User: The target is a HicB-like antitoxin of toxin-antitoxin system domain-containing protein.

Target sequence: MEVLGICYSFTMKVLNYTVYLQKAPDGGYVVSAPALAGCVTQGESRQEALEMIKDAISVYIASLKKHGENIPTDTAEIEKVSVSV

Starting binder: EEERRLERAARELARLVERAYRERGWPFDEELADRNGVLLEAAVALSRKRKSRSDRAASFELPGPVQFTLRRRRDPRTGEVRFEPSVRVLNQ

Computed backbone of the complex, before any changes:
Amino acid sequence: MEVLGICYSFTMKVLNYTVYLQKAPDGGYVVSAPALAGCVTQGESRQEALEMIKDAISVYIASLKKHGENIPTDTAEIEKVSVSV
Amino acid sequence: EEERRLERAARELARLVERAYRERGWPFDEELADRNGVLLEAAVALSRKRKSRSDRAASFELPGPVQFTLRRRRDPRTGEVRFEPSVRVLNQ
């Protein structure tokens, strides 16, 4: 941490992951991170579910590092397509 | 002591996951065991981060799909923190 007389500045490594939100039948949300296999969380509201998945991703990555595993990069892309039926 | 309870619950959860596969005749090879280890460690770490919310669960998923949670609960009688592992097989 730098002293106060210099503009406080540090570089944090930020990783970005695409997440997929689904409404659950009971009205809550299930959130998953496609690039991180098995990382699935739930929340009562959209905001709570997003906060939970952020925490889950953080601990998932920490676990990967502890086990000596490579950290997957997010290559996911989401597209909606229209089809005639 | 709370940490010891967490570690015991984590070991029980690992056994429950393996049991879910075994009971169904599904393979539980070394790669799956390694992935389970990564997810279990993440579930444990998440339980530590959620210090005050006893009704929140860490949930992670293995192929099958087999979903598991490690729930943090407080005993209303004694105030002791307990950890409740559970396993759910989806799409059966």

Model: Every structure and outcome here is computed rather than measured.

User: Would Glu61→Asp change how the binder holds the target?

Model: Yes, it is predicted to bind more weakly. Binder Glu61, in the first strand, makes a backbone hydrogen bond with target Gly38 and rests against Gly38 and Val40. Aspartate keeps the charge but is one carbon shorter. This variant has no reliable pose, so lost reach is only a possible cause.

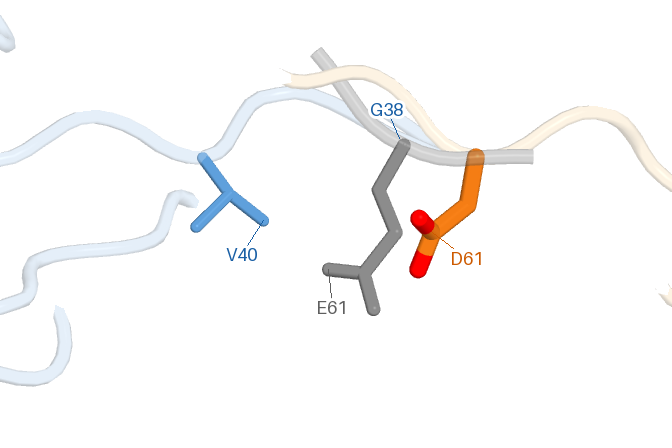
Glu61→Asp near target Gly38 and Val40, with the old side chain gray, the new one orange and target residues blue. Dashes in these pictures mark polar contacts in a single prediction; only those that persist from model to model count as bonds in the text.

User: Does Leu46→Trp make this a better binder?

Model: No, a worse one, by prediction. Leu46, in the binder's second helix, sits against target Asp55 and Ala56. Tryptophan may be too bulky there, though the variant's placement is too uncertain to tell.

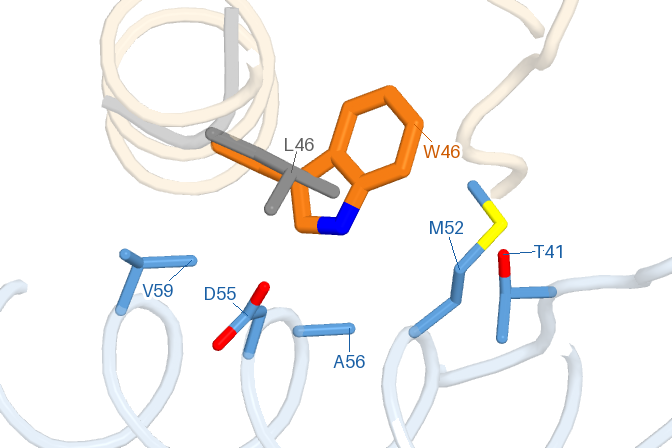
Leu46→Trp beside target Met52, Asp55, Ala56 and Val59.

User: Gly37→Ala: good idea or bad idea for binding?

Model: Good idea; predicted affinity rises. Either residue only grazes target Ser63 and His67, so contacts don't explain the gain. Alanine favors helices more than glycine does and may steady the second helix. This variant becomes the parent.

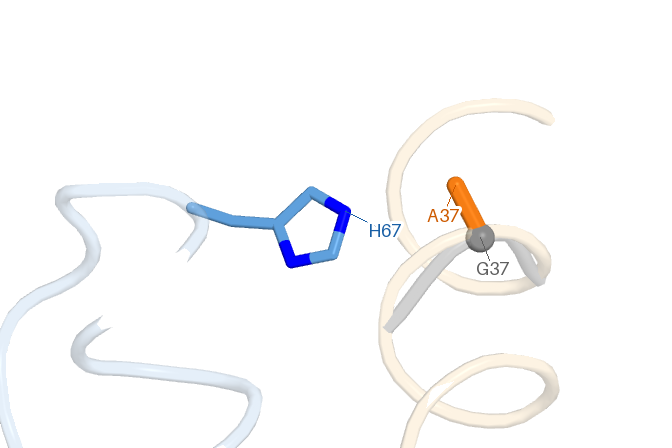
Gly37→Ala near target His67.

User: Do Glu18→Arg and Ala58→Tyr together reduce binding?

Model: No, they increase it in the model, and both carry forward. Binder position 18, in the first helix, has no lasting target contact before or after. Neither does loop residue Ala58, but Tyr58 makes a backbone hydrogen bond with target Gln42. Binder Phe60 gains another with target Val40, and binder Val38 gains contact with target Ser63. Better pairing along the target's strand may be the reason, but neither edit is isolated.

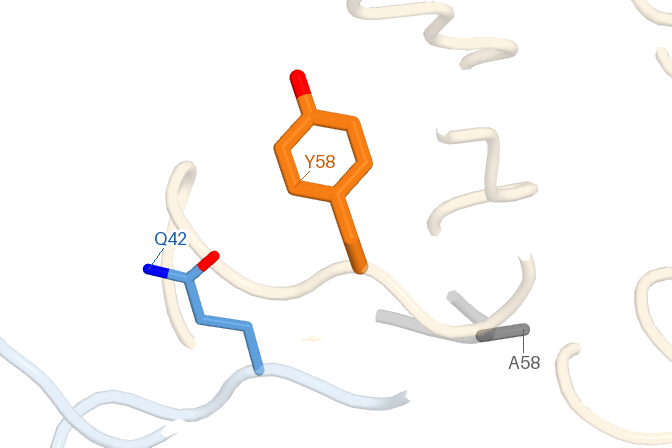
Ala58→Tyr near target Gln42, with the old binder laid onto the new pose.

User: Should I prioritize Arg35→Phe?

Model: No, predicted binding falls. In the second helix, Arg35 only brushes target Ala37 and Gly38, while phenylalanine settles against that alanine. However, binder Tyr58 and Phe60 lose their backbone bonds to the target, and Phe60 leaves target Cys39. Those losses seem to outweigh the added hydrophobic contact.

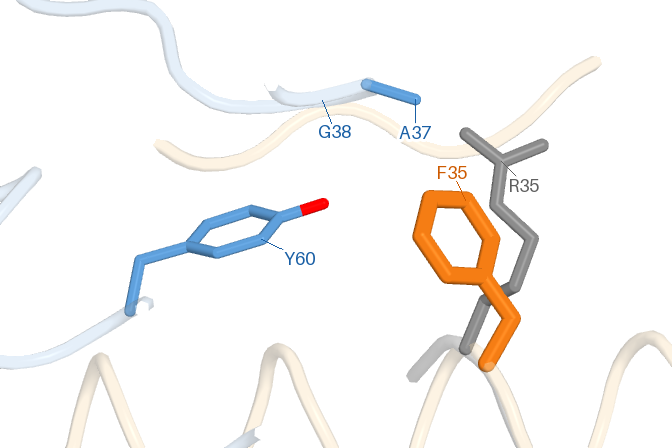
Arg35→Phe beside target Ala37, Gly38 and Tyr60.

User: Would Ser54→Ala with Glu61→Arg bind any differently from the parent?

Model: Yes, far more weakly, the prediction says. Binder loop residue Ser54 touches target Glu44, and alanine does not. Arg61 reverses the charge and keeps the backbone bond to target Gly38, but now rests only on Val40. Binder Tyr58 picks up target Met52, yet both it and Phe60 lose their backbone bonds, and binder Arg50 stops packing against target Asp55. Either edit could be responsible.

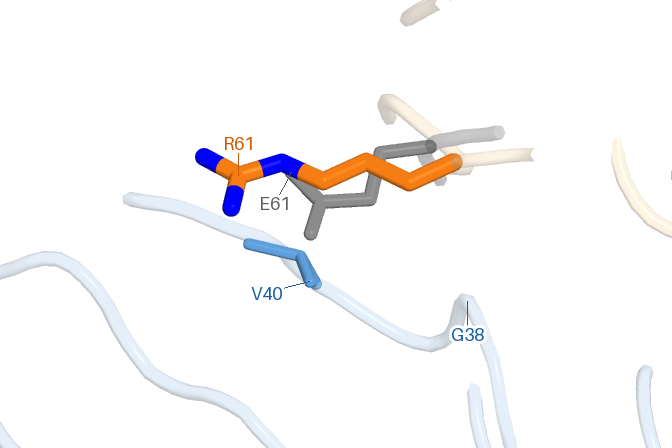
Glu61→Arg near target Gly38 and Val40.

User: Do Leu39→Trp and Arg88→Tyr improve the binder?

Model: No, it is predicted to be much worse, with no dependable pose. In the parent, Leu39 in the second helix lies against target Tyr60, and Arg88 in the third strand hydrogen-bonds to target Gln42. Large rings might disrupt either contact, and the effects can't be separated.

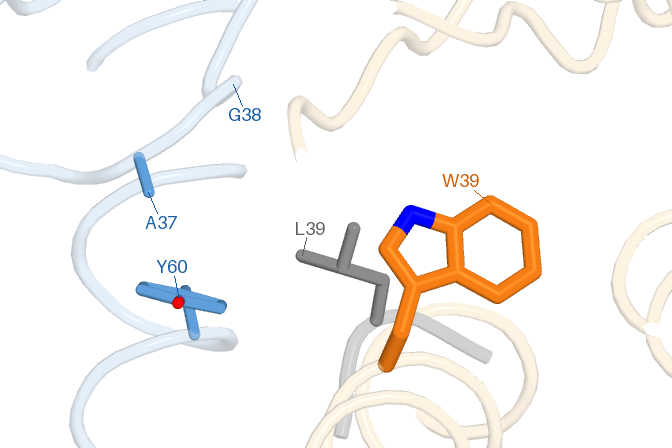
Leu39→Trp beside target Ala37, Gly38 and Tyr60.

User: Is Glu41→Asp a good or bad idea?

Model: Good; computed affinity goes up, making this the new parent. Both acids, on the binder's second helix, form a salt bridge with target Lys66 and a hydrogen bond to His67. Packing shifts from target Ser63 and Lys66 to Lys66 and His67. The shorter side chain may hold the same polar partners with less flexibility to give up.

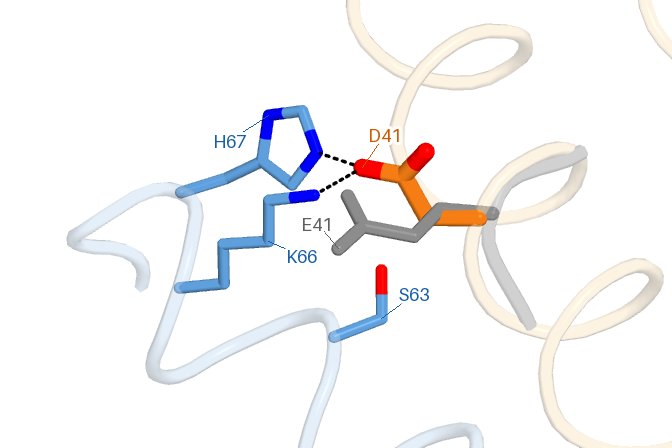
Glu41→Asp beside target Ser63, Lys66 and His67.

User: On this parent, does Arg35→Phe reduce binding?

Model: No, predicted binding holds. Phenylalanine again turns a glancing touch on target Ala37 into packing, this time without losses elsewhere. That contact seems to be worth little, and the parent keeps Arg35.

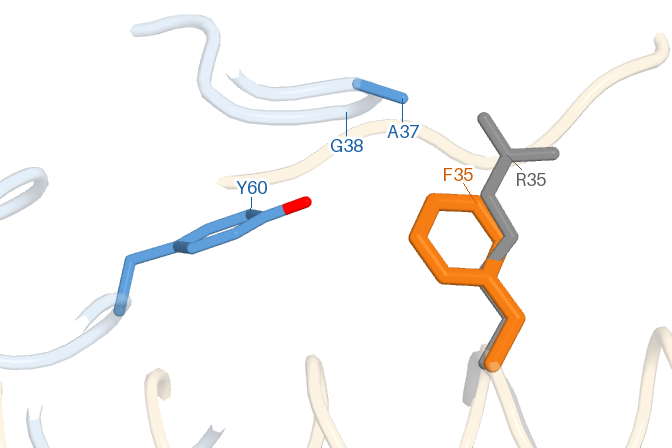
Arg35→Phe near target Ala37, Gly38 and Tyr60.

User: Should Phe60→Leu be a priority?

Model: No, modelled binding falls sharply. Phe60, in the binder's first strand, nestles against target Cys39, Ala56 and Tyr60 and makes a backbone bond with Val40. Leucine merely skims Val40, and the binder's loop loses contacts with target Glu44, Asp26 and Val40. The ring apparently fills a hydrophobic space between the target's strand and helix that leucine cannot span.

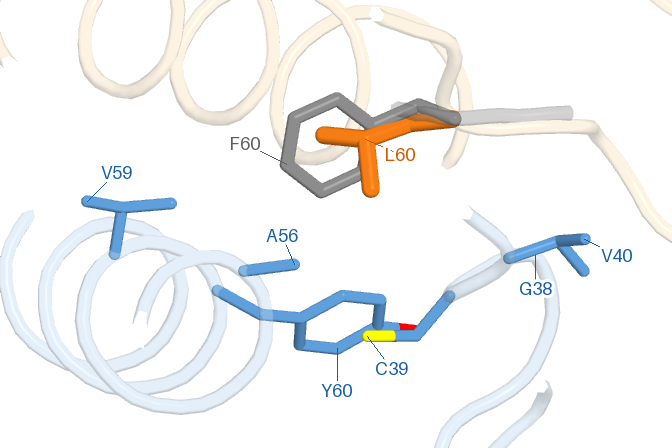
Phe60→Leu among target Cys39, Val40, Ala56 and Tyr60.

User: Would Leu46→Tyr make any difference?

Model: Yes, binding is expected to be much weaker. Tyrosine keeps leucine's contacts with target Asp55 and Ala56 and adds Val59. But binder Tyr58 stops packing on target Val40 and Gln42, while binder Arg56 moves against Gln42. The larger side chain may displace the neighboring loop.

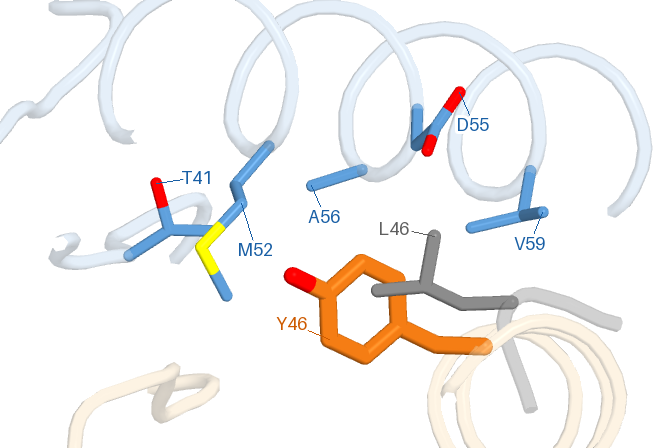
Leu46→Tyr beside target Asp55, Ala56 and Val59.

User: Does Arg35→Phe plus Val38→Ile make a better binder?

Model: No, it is predicted to be about the same, so the parent stands. Binder Phe35 again meets target Ala37. In the same helix, Ile38 retains valine's backbone hydrogen bond to target Ser63 and its packing on Leu64 and His67, trading packing on Ser63 for Glu69. Since Phe35 alone is neutral, this site seems to accept either branched side chain.

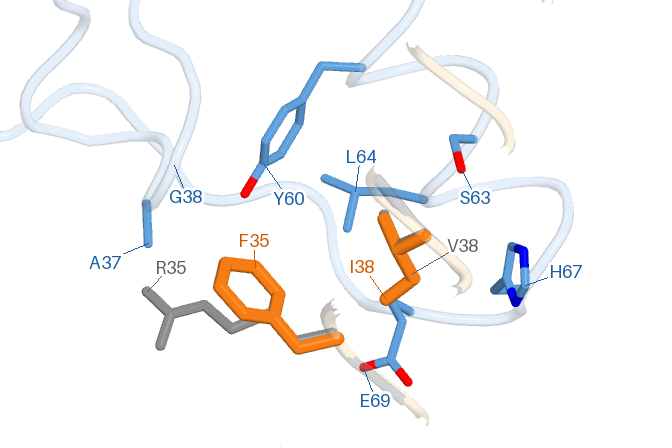
Val38→Ile and Arg35→Phe near target Ala37, Ser63, Leu64, His67 and Glu69.

User: Glu61→Thr: good or bad for binding?

Model: Bad; predicted binding drops steeply. Threonine keeps the backbone bond to target Gly38 but loses contact with Val40. Binder Ser59 gains a backbone bond to that valine, yet binder Lys49 and Arg50 stop packing on target Asp55, and binder Arg56 leaves target Asp26. Taken with the aspartate and arginine variants, this suggests that glutamate's length and charge may both matter.

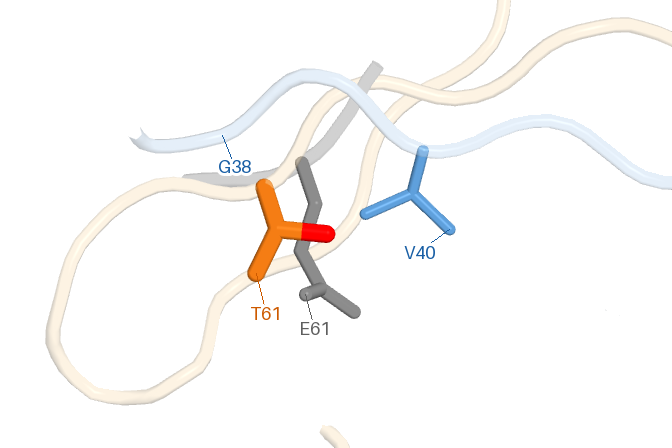
Glu61→Thr near target Gly38 and Val40.

User: Do Asp34→Ser and Tyr58→Val reduce binding?

Model: Yes, greatly, according to the prediction. In the second helix, Ser34 hydrogen-bonds to target Glu69, where aspartate had no stable contact. Val58, however, loses tyrosine's packing on target Val40 and Gln42 and its backbone bond to Gln42. Binder Arg50, Ser54 and Arg56 also lose contacts. A loosened loop is a plausible cause, though the edits are not separated.

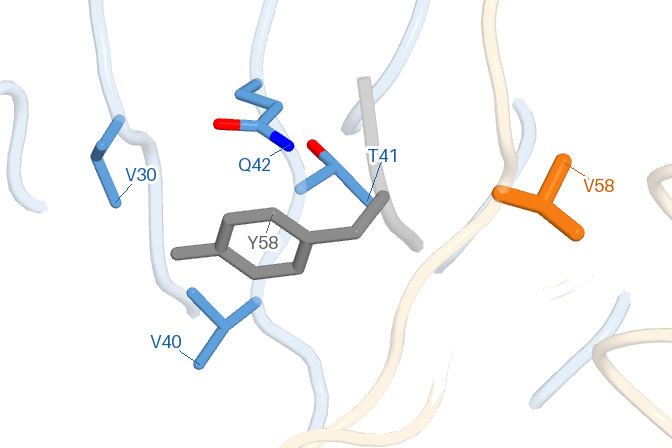
Tyr58→Val beside target Val40, Thr41 and Gln42.

User: Is Leu46→Ile worth prioritizing?

Model: No, computed binding falls a long way. Isoleucine keeps target Asp55 but swaps Ala56 for Val59. Binder Tyr58 gains contacts with target Met52 and Asp55, while binder Lys49 and Arg50 lose their packing in that area. Isoleucine is leucine's size but branches nearer the backbone, so along with the aromatic variants it points to a need for leucine's particular shape.

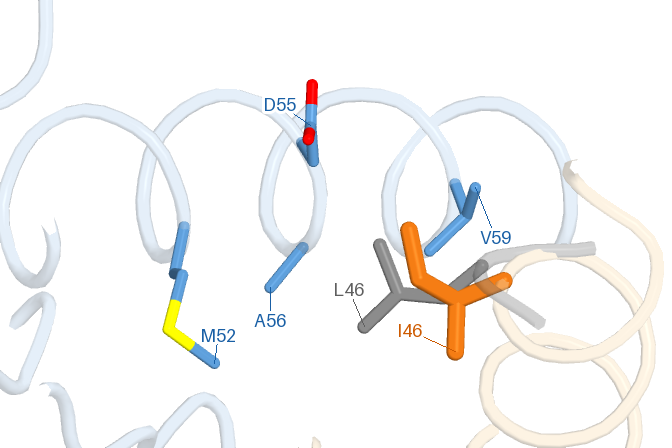
Leu46→Ile beside target Met52, Asp55, Ala56 and Val59.

User: Would Tyr58→Phe bind any differently?

Model: Yes, far more weakly in the model. Phenylalanine leaves target Val40 and Gln42, backbone bond included, for Met52. Binder Leu46 gains target Val59, but binder Phe60 loses its backbone bond, and binder Ser54 and Arg56 lose target Glu44 and Asp26. Without the hydroxyl, the ring may prefer a more hydrophobic spot and pull the loop along, though no specific bond to that hydroxyl is evident.

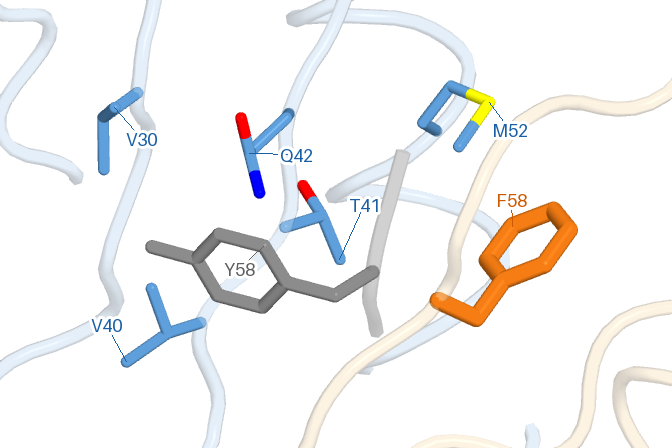
Tyr58→Phe near target Val40, Gln42 and Met52.

User: Which design is best overall, and what does this target want?

Model: The best carries Glu18→Arg, Gly37→Ala, Glu41→Asp and Ala58→Tyr. It has a confidently modelled interface and is predicted to bind far better than the starting binder.

Final binder: EEERRLERAARELARLVRRAYRERGWPFDEELADRNAVLLDAAVALSRKRKSRSDRAYSFELPGPVQFTLRRRRDPRTGEVRFEPSVRVLNQ

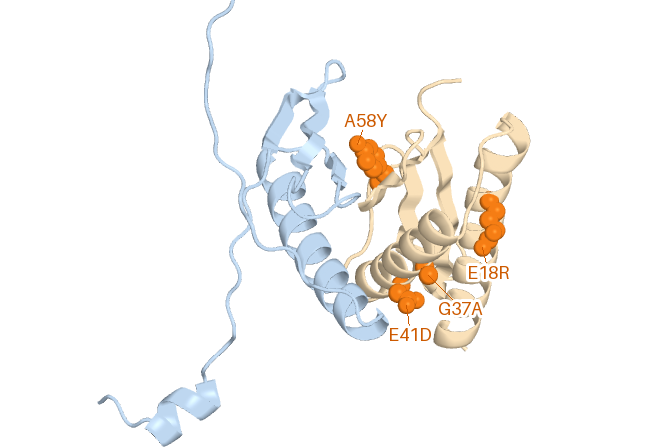
The final complex, with the target pale blue, the binder pale orange and side chains that differ from the start as orange spheres.

The predictions favor gripping the target's strand and helix together. Along the strand, binder Tyr58, Phe60 and Glu61 make backbone bonds to target Gln42, Val40 and Gly38. Their side chains matter too: tyrosine at 58, an aromatic ring at 60 and a long acid at 61.

Against the target's helix, they favor leucine at binder position 46, valine or isoleucine at 38, and aspartate at 41 facing target Lys66 and His67, with helix-friendly alanine at 37. Binder Leu39 covers target Tyr60, and binder Ala42 and Ala45 meet target Val59. Binder Lys49, Arg50 and Arg56 complement the target's acidic Asp55, Glu51 and Asp26, though these contacts are not tested individually.

The predictions argue against rings or isoleucine at binder position 46, smaller side chains at 58, 60 and 61, and added contacts that come at the expense of the strand pairing or the salt-bridging residues.